Mutating a nanobody against DNA-damage-inducible protein I

The target is DNA-damage-inducible protein I: MRINITLDKEQKLGQQIIDAFQNEITHRVQCVFPATKVNVKKGSMTGVEAIGFDKEADRETLGSILQEIWEDDSWR

The starting binder is this nanobody: QLQLVESGGGLVQAGGSMRLSCAASGSLRNTGVGWHRQAPGKQRELVAAILGRATDYDDSVKGRFTISRDNTKNTVYLQMNSLKVEDTAVYYCARFDGETLRFDYWGQGTQVTVSS

Co-folded model of the target and the binder:
Amino acid sequence: MRINITLDKEQKLGQQIIDAFQNEITHRVQCVFPATKVNVKKGSMTGVEAIGFDKEADRETLGSILQEIWEDDSWR
Amino acid sequence: QLQLVESGGGLVQAGGSMRLSCAASGSLRNTGVGWHRQAPGKQRELVAAILGRATDYDDSVKGRFTISRDNTKNTVYLQMNSLKVEDTAVYYCARFDGETLRFDYWGQGTQVTVSS
């Protein structure tokens, strides 16, 4: 299982922030999917790609985990 | 809905110090906050960012500005030392949105004026 995250390079985030973001997501996801590899990079378009999450239940669980990590409680 | 309010701006002499505050109506835990500034006639630029425990700074302010977070108050600070006239700008805080992966939820801004 693998998660690839691309951040828009126009956001101007430094590599220290990129690495910390990758570590936080990795920690949270591996609590449920221990073998998952997470990669965060800069690129021309923001995106999230989840590879190897073929079961519907696993995709739903991953979605919940990522929602918790990404979401600020107050904007909903 | 998340609301961000900047405060602490004003007039200061070059070489002086000032602390800006960005108060949030909701939790900032596990999220990013960036301080941006816009000088007259220039584009808005990221000055400092904090995501979790990691911080990053524009080269023009590195060593002079410090971003920090107090999660018990849902507040992010920008400590500005050794201020220069070039730091004169309207300063905005914005949250880094975990779903869109962009800065949004911009406040109204607070004016910082550095006089010589």

All structures and binding outcomes here are computed predictions, and none comes from an experiment.

Problem: Does G to L at position 32, in CDR1, make the binder stick better to the target?

Solution: Yes, predicted binding improves greatly. Glycine makes no steady contact, whereas leucine rests against target L13 and I17, probably covering exposed hydrophobic surface. This design becomes the parent sequence, the best so far and the base for further mutations.

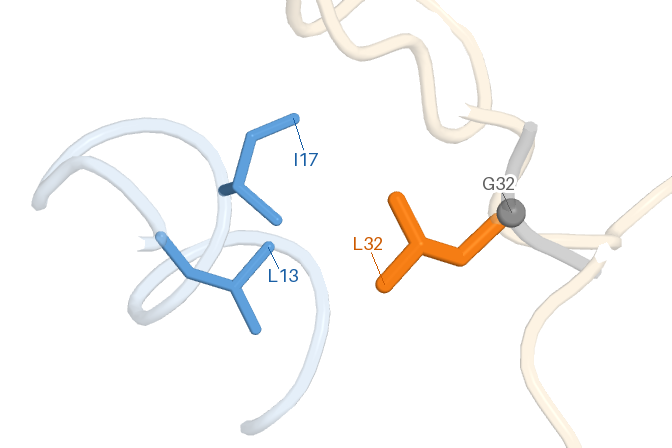
G to L at position 32 with target L13 and I17, showing the old side chain gray, the new one orange and target residues blue. In every panel, a dashed line is a polar contact in that particular model; the discussion ignores those that don't recur across predictions.

Problem: State how F to N at position 103, in CDR3, alters the interaction.

Solution: The predicted interaction is greatly diminished. Phenylalanine lies against target L13 and hydrogen bonds through its backbone to target Q11. With small, polar asparagine, the binder cannot be placed reliably.

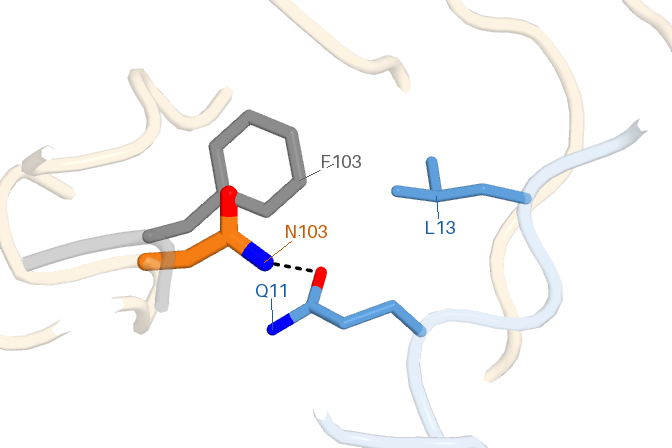
F to N at position 103, with target Q11 and L13.

Problem: Does F to P at position 103 gain or lose affinity compared with the parent sequence?

Solution: It loses much predicted affinity, again with no dependable pose. Proline lacks both the aromatic ring and a backbone NH, either of which may matter. The binder keeps F103.

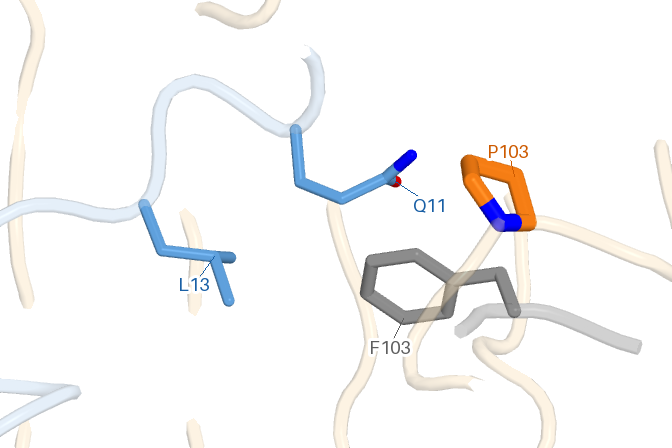
F to P at position 103, with target Q11 and L13.

Problem: Does T to H at position 31, in CDR1, improve binding?

Solution: No, predicted binding stays roughly where it was. Threonine has no steady contact, and histidine only grazes target W70, E71 and D72, while binder S27 and R95 lose hydrogen bonds. The parent sequence stands.

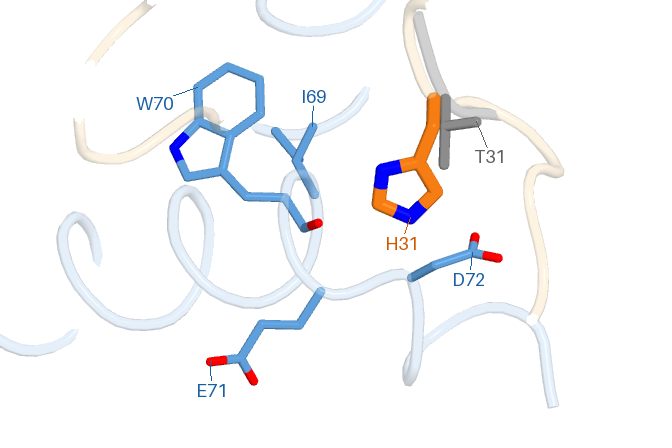
T to H at position 31, with target I69, W70, E71 and D72.

Problem: State the combined effect of L to Y at position 51 and T to I at 55, in CDR2, and F to W at 96, in CDR3.

Solution: The predicted interaction is enhanced, giving a new parent sequence. Tyrosine keeps leucine's contacts with target A20 and F21 and adds W70. Phenylalanine meets only target F21, whereas the larger tryptophan also reaches L7, Q11, L13 and W70. Position 55 remains peripheral. Broader aromatic packing plausibly helps, although no mutation is isolated.

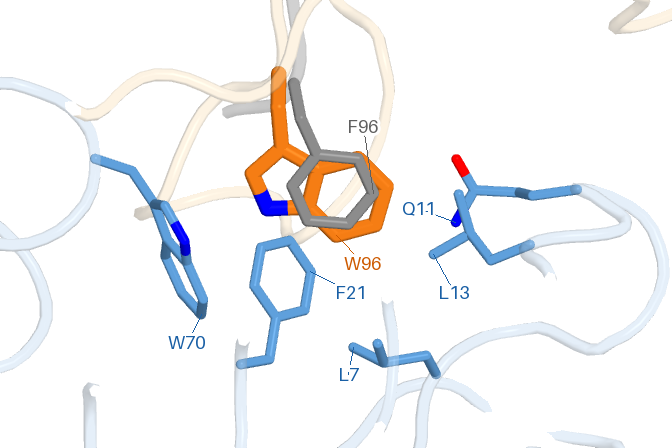
F to W at position 96, with target L7, Q11, L13, F21 and W70.

Problem: Is affinity gained or lost with T to H at position 31, G to L at 52 and D to G at 104?

Solution: Predicted affinity is gained, and all three mutations enter the parent sequence. Where threonine only brushed the target, histidine now hydrogen bonds to the target's W70 backbone and lies against E71. Binder L52 adds a contact with target E24, while position 104 has no steady contact before or after. Histidine alone was neutral earlier, so the gain may depend on the other mutations or the changed parent.

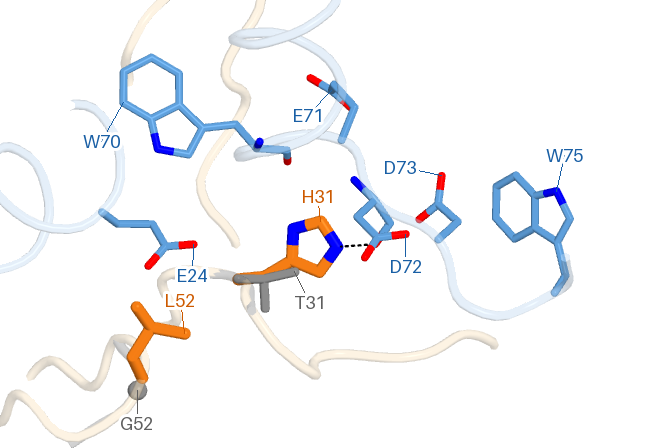
T to H at position 31 and G to L at 52, with target residues including E24, W70 and E71.

Problem: Does the binder stick better with Y to D at position 51, D to S at 56 and D to N at 97?

Solution: No, predicted binding is much worse. Position 51 gives up its packing against target A20, F21 and E24, and serine loses aspartate's hydrogen bonds to the target backbone at Q15, Q16 and I17. Binder N97 removes a negative charge near target E71, but any benefit appears outweighed.

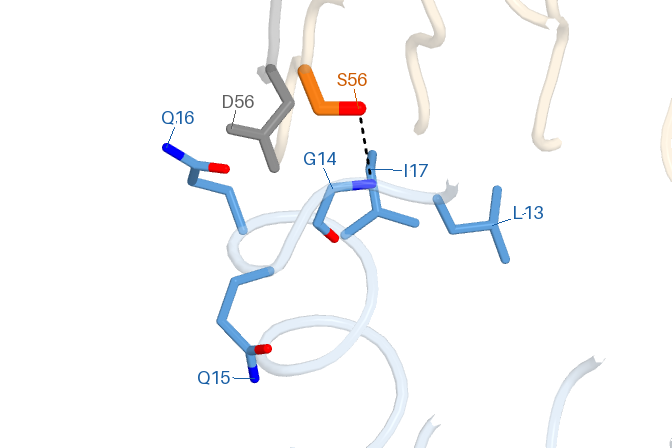
D to S at position 56, with target L13 through I17.

Problem: How do S to A at position 27, R to K at 29 and Y to F at 51 alter the interaction?

Solution: The modelled interaction is diminished. Position 27 shifts from target S74 to D73, position 29 stays marginal, and phenylalanine retains tyrosine's packing partners. Binder D56 loses its hydrogen bond and packing with target I17, which may contribute, but the responsible mutation is unclear.

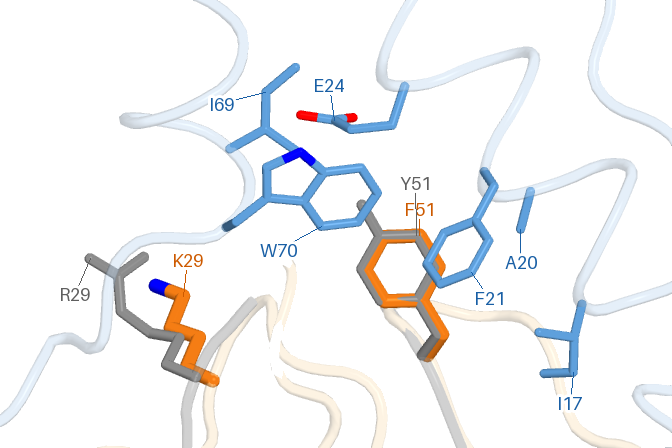
Y to F at position 51 and R to K at 29, with target residues including A20, F21 and E24.

Problem: Does a design with Y to N at position 51, D to I at 56 and L to H at 101 gain or lose affinity?

Solution: It loses heavily in predicted affinity and has no trustworthy pose. Likely causes include removing binder Y51's ring, D56's hydrogen-bonding carboxylate and L101's hydrophobic fit against target L7, T46, G47 and W70.

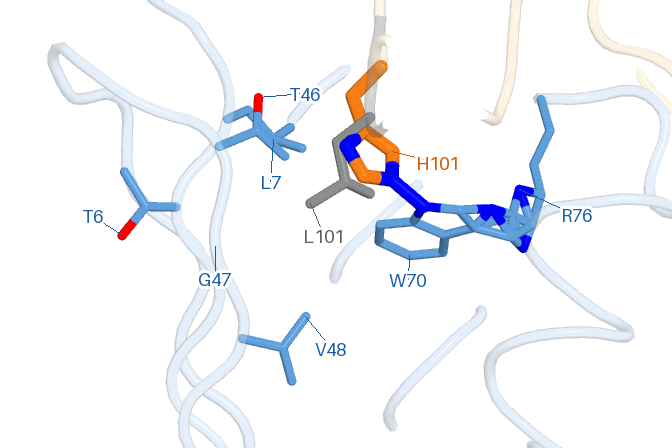
L to H at position 101, with target residues including L7, T46, G47 and W70.

Problem: Do L to N at position 52, R to D at 95 and L to H at 101 improve binding?

Solution: No, computed binding is far worse. Position 52 lets go of target E24, and the charge reversal at 95 removes a salt bridge to target E71. Histidine keeps most of leucine's packing but loses target G47 and the backbone hydrogen bond to target Q11.

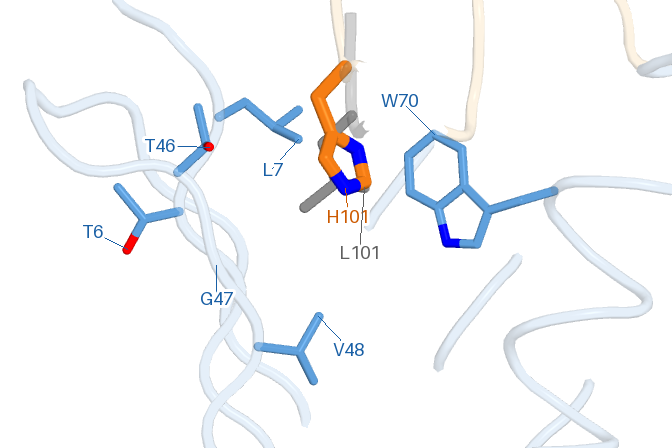
L to H at position 101, with target T6, L7, T46, G47, V48 and W70.

Problem: State the effect of R to A at position 29, H to Y at 31 and Y to L at 51.

Solution: The predicted interaction is sharply diminished. Position 29 loses only a glancing touch. Binder Y31 contacts more residues than histidine, but its hydrogen bond moves from the target's W70 backbone to that of D72. Binder L51 misses target E24. These modest shifts do not fully explain the drop.

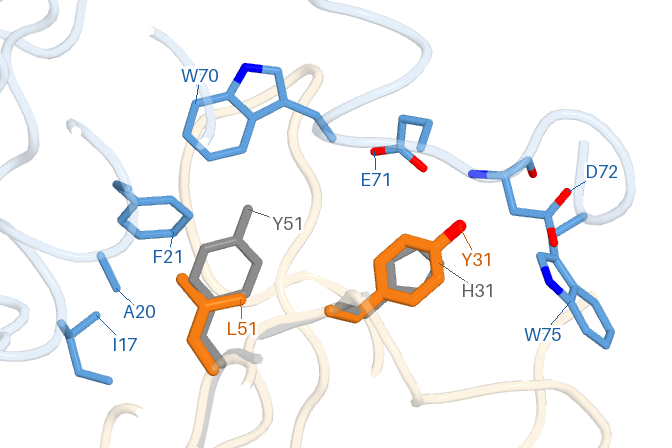
H to Y at position 31 and Y to L at 51, with target residues including A20, F21, W70 and D72.

Problem: Is affinity gained or lost with Y to R at position 51, G to A at 98 and Y to F at 105?

Solution: Much predicted affinity is lost, even though arginine forms a salt bridge with target E24 and a hydrogen bond to the target's I69 backbone. Position 51 leaves target A20, position 98 trades its hydrogen bond to target E71 for contact with W70, and position 105 loses a faint touch. Binder A49, L52 and A54 also lose packing, which the new polar contacts apparently cannot offset.

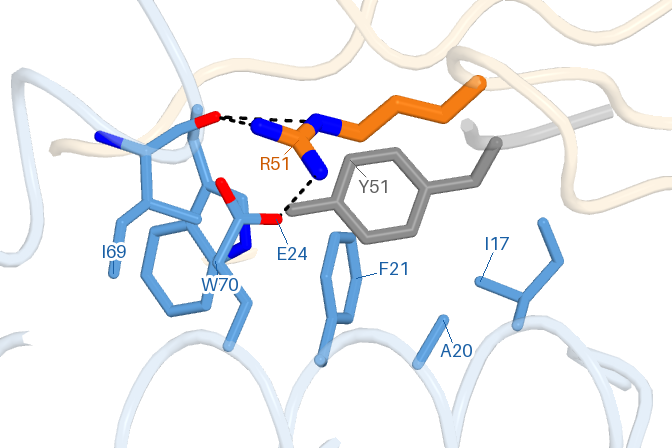
Y to R at position 51, with target residues including F21, E24 and I69.

Problem: Does the binder stick better with H to T at position 31, Y to I at 51 and W to F at 96?

Solution: No, predicted binding is much worse. Threonine lacks histidine's hydrogen bond to target W70, isoleucine exchanges target A20 and E24 for I17, and phenylalanine retains only target F21. The smaller side chains probably leave this surface underfilled.

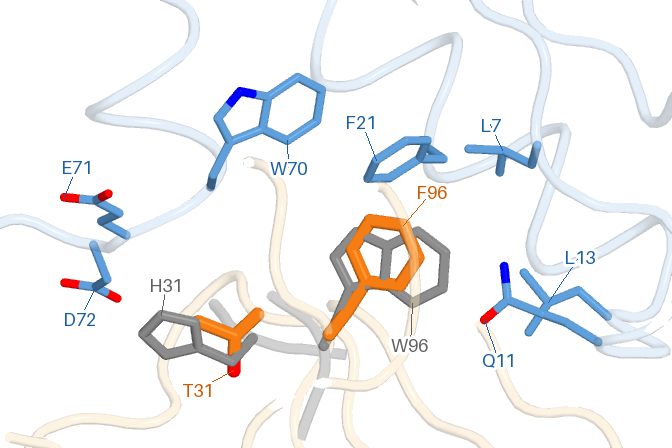
W to F at position 96 and H to T at 31, with target residues including L7, L13, F21 and W70.

Problem: How does L to Y at position 32 alter the interaction?

Solution: The predicted interaction is greatly diminished, and no convincing pose emerges. Leucine fits against target I17 and F21, where tyrosine may be too bulky or too polar.

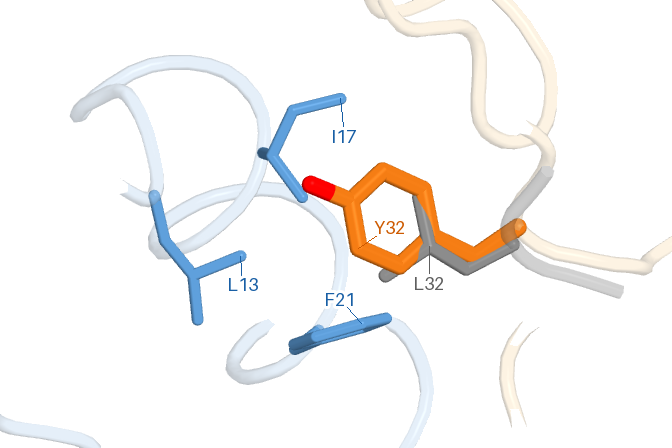
L to Y at position 32, with target L13, I17 and F21.

Problem: Do L to V at position 101, R to Y at 102 and Y to L at 105 raise or lower affinity?

Solution: Predicted affinity falls steeply, leaving the pose uncertain. Binder R102 and Y105 hardly touch the target in the parent sequence, so shortening the well-packed L101 is a plausible but unproven cause.

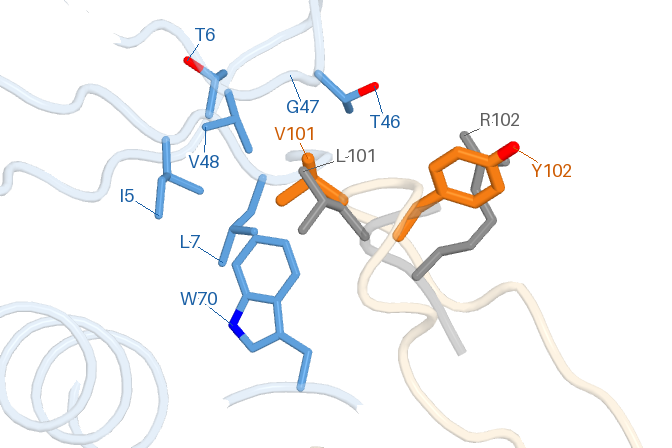
L to V at position 101 and R to Y at 102, with target residues including L7, T46 and W70.

Problem: Do Y to I at position 51, W to F at 96 and Y to R at 105 improve binding?

Solution: No, modelled binding is far worse. Isoleucine again misses target A20 and E24, phenylalanine loses target Q11, L13 and W70, and arginine finds no steady partner. Both designs pairing binder I51 with F96 fare badly, suggesting that the larger aromatics matter.

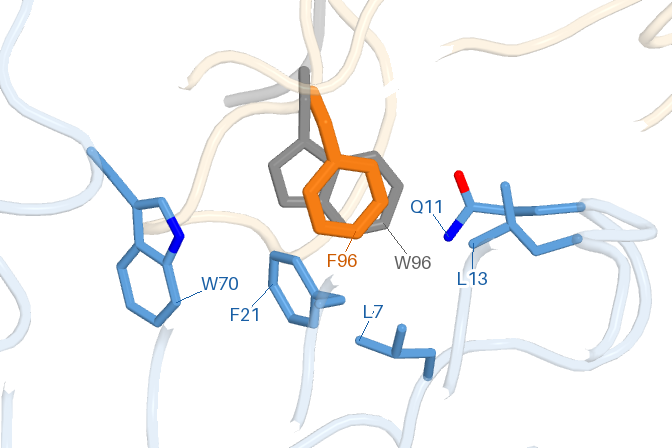
W to F at position 96, with target L7, Q11, L13, F21 and W70.

The best design carries the new residues H31, L32, Y51, L52, I55, W96 and G104, and is predicted to bind far better than the start, with a confidently modelled interface: QLQLVESGGGLVQAGGSMRLSCAASGSLRNHLVGWHRQAPGKQRELVAAIYLRAIDYDDSVKGRFTISRDNTKNTVYLQMNSLKVEDTAVYYCARWDGETLRFGYWGQGTQVTVSS

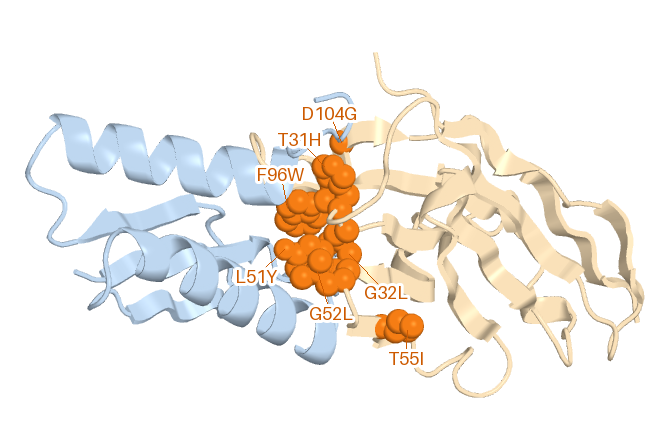
The final complex, with the target pale blue, the binder pale orange and side chains that differ from the start as orange spheres.

The predictions favor a binder that covers the target's hydrophobic L7, L13, I17, F21 and W70. Single mutations support a medium aliphatic side chain, leucine, at binder position 32 and phenylalanine at 103. Combined mutations suggest, less directly, tyrosine at 51, tryptophan at 96 and leucine at 101.

Around this core, the favored design hydrogen bonds to the target backbone through binder D56 and H31, rests binder L52 against target E24, and engages target E71 through binder R95's positive charge and G98's backbone. The predictions argue against glycine or tyrosine at 32, asparagine or proline at 103, and combinations that shrink the core side chains, make them more polar or strip away the surrounding hydrogen bonds and salt bridge.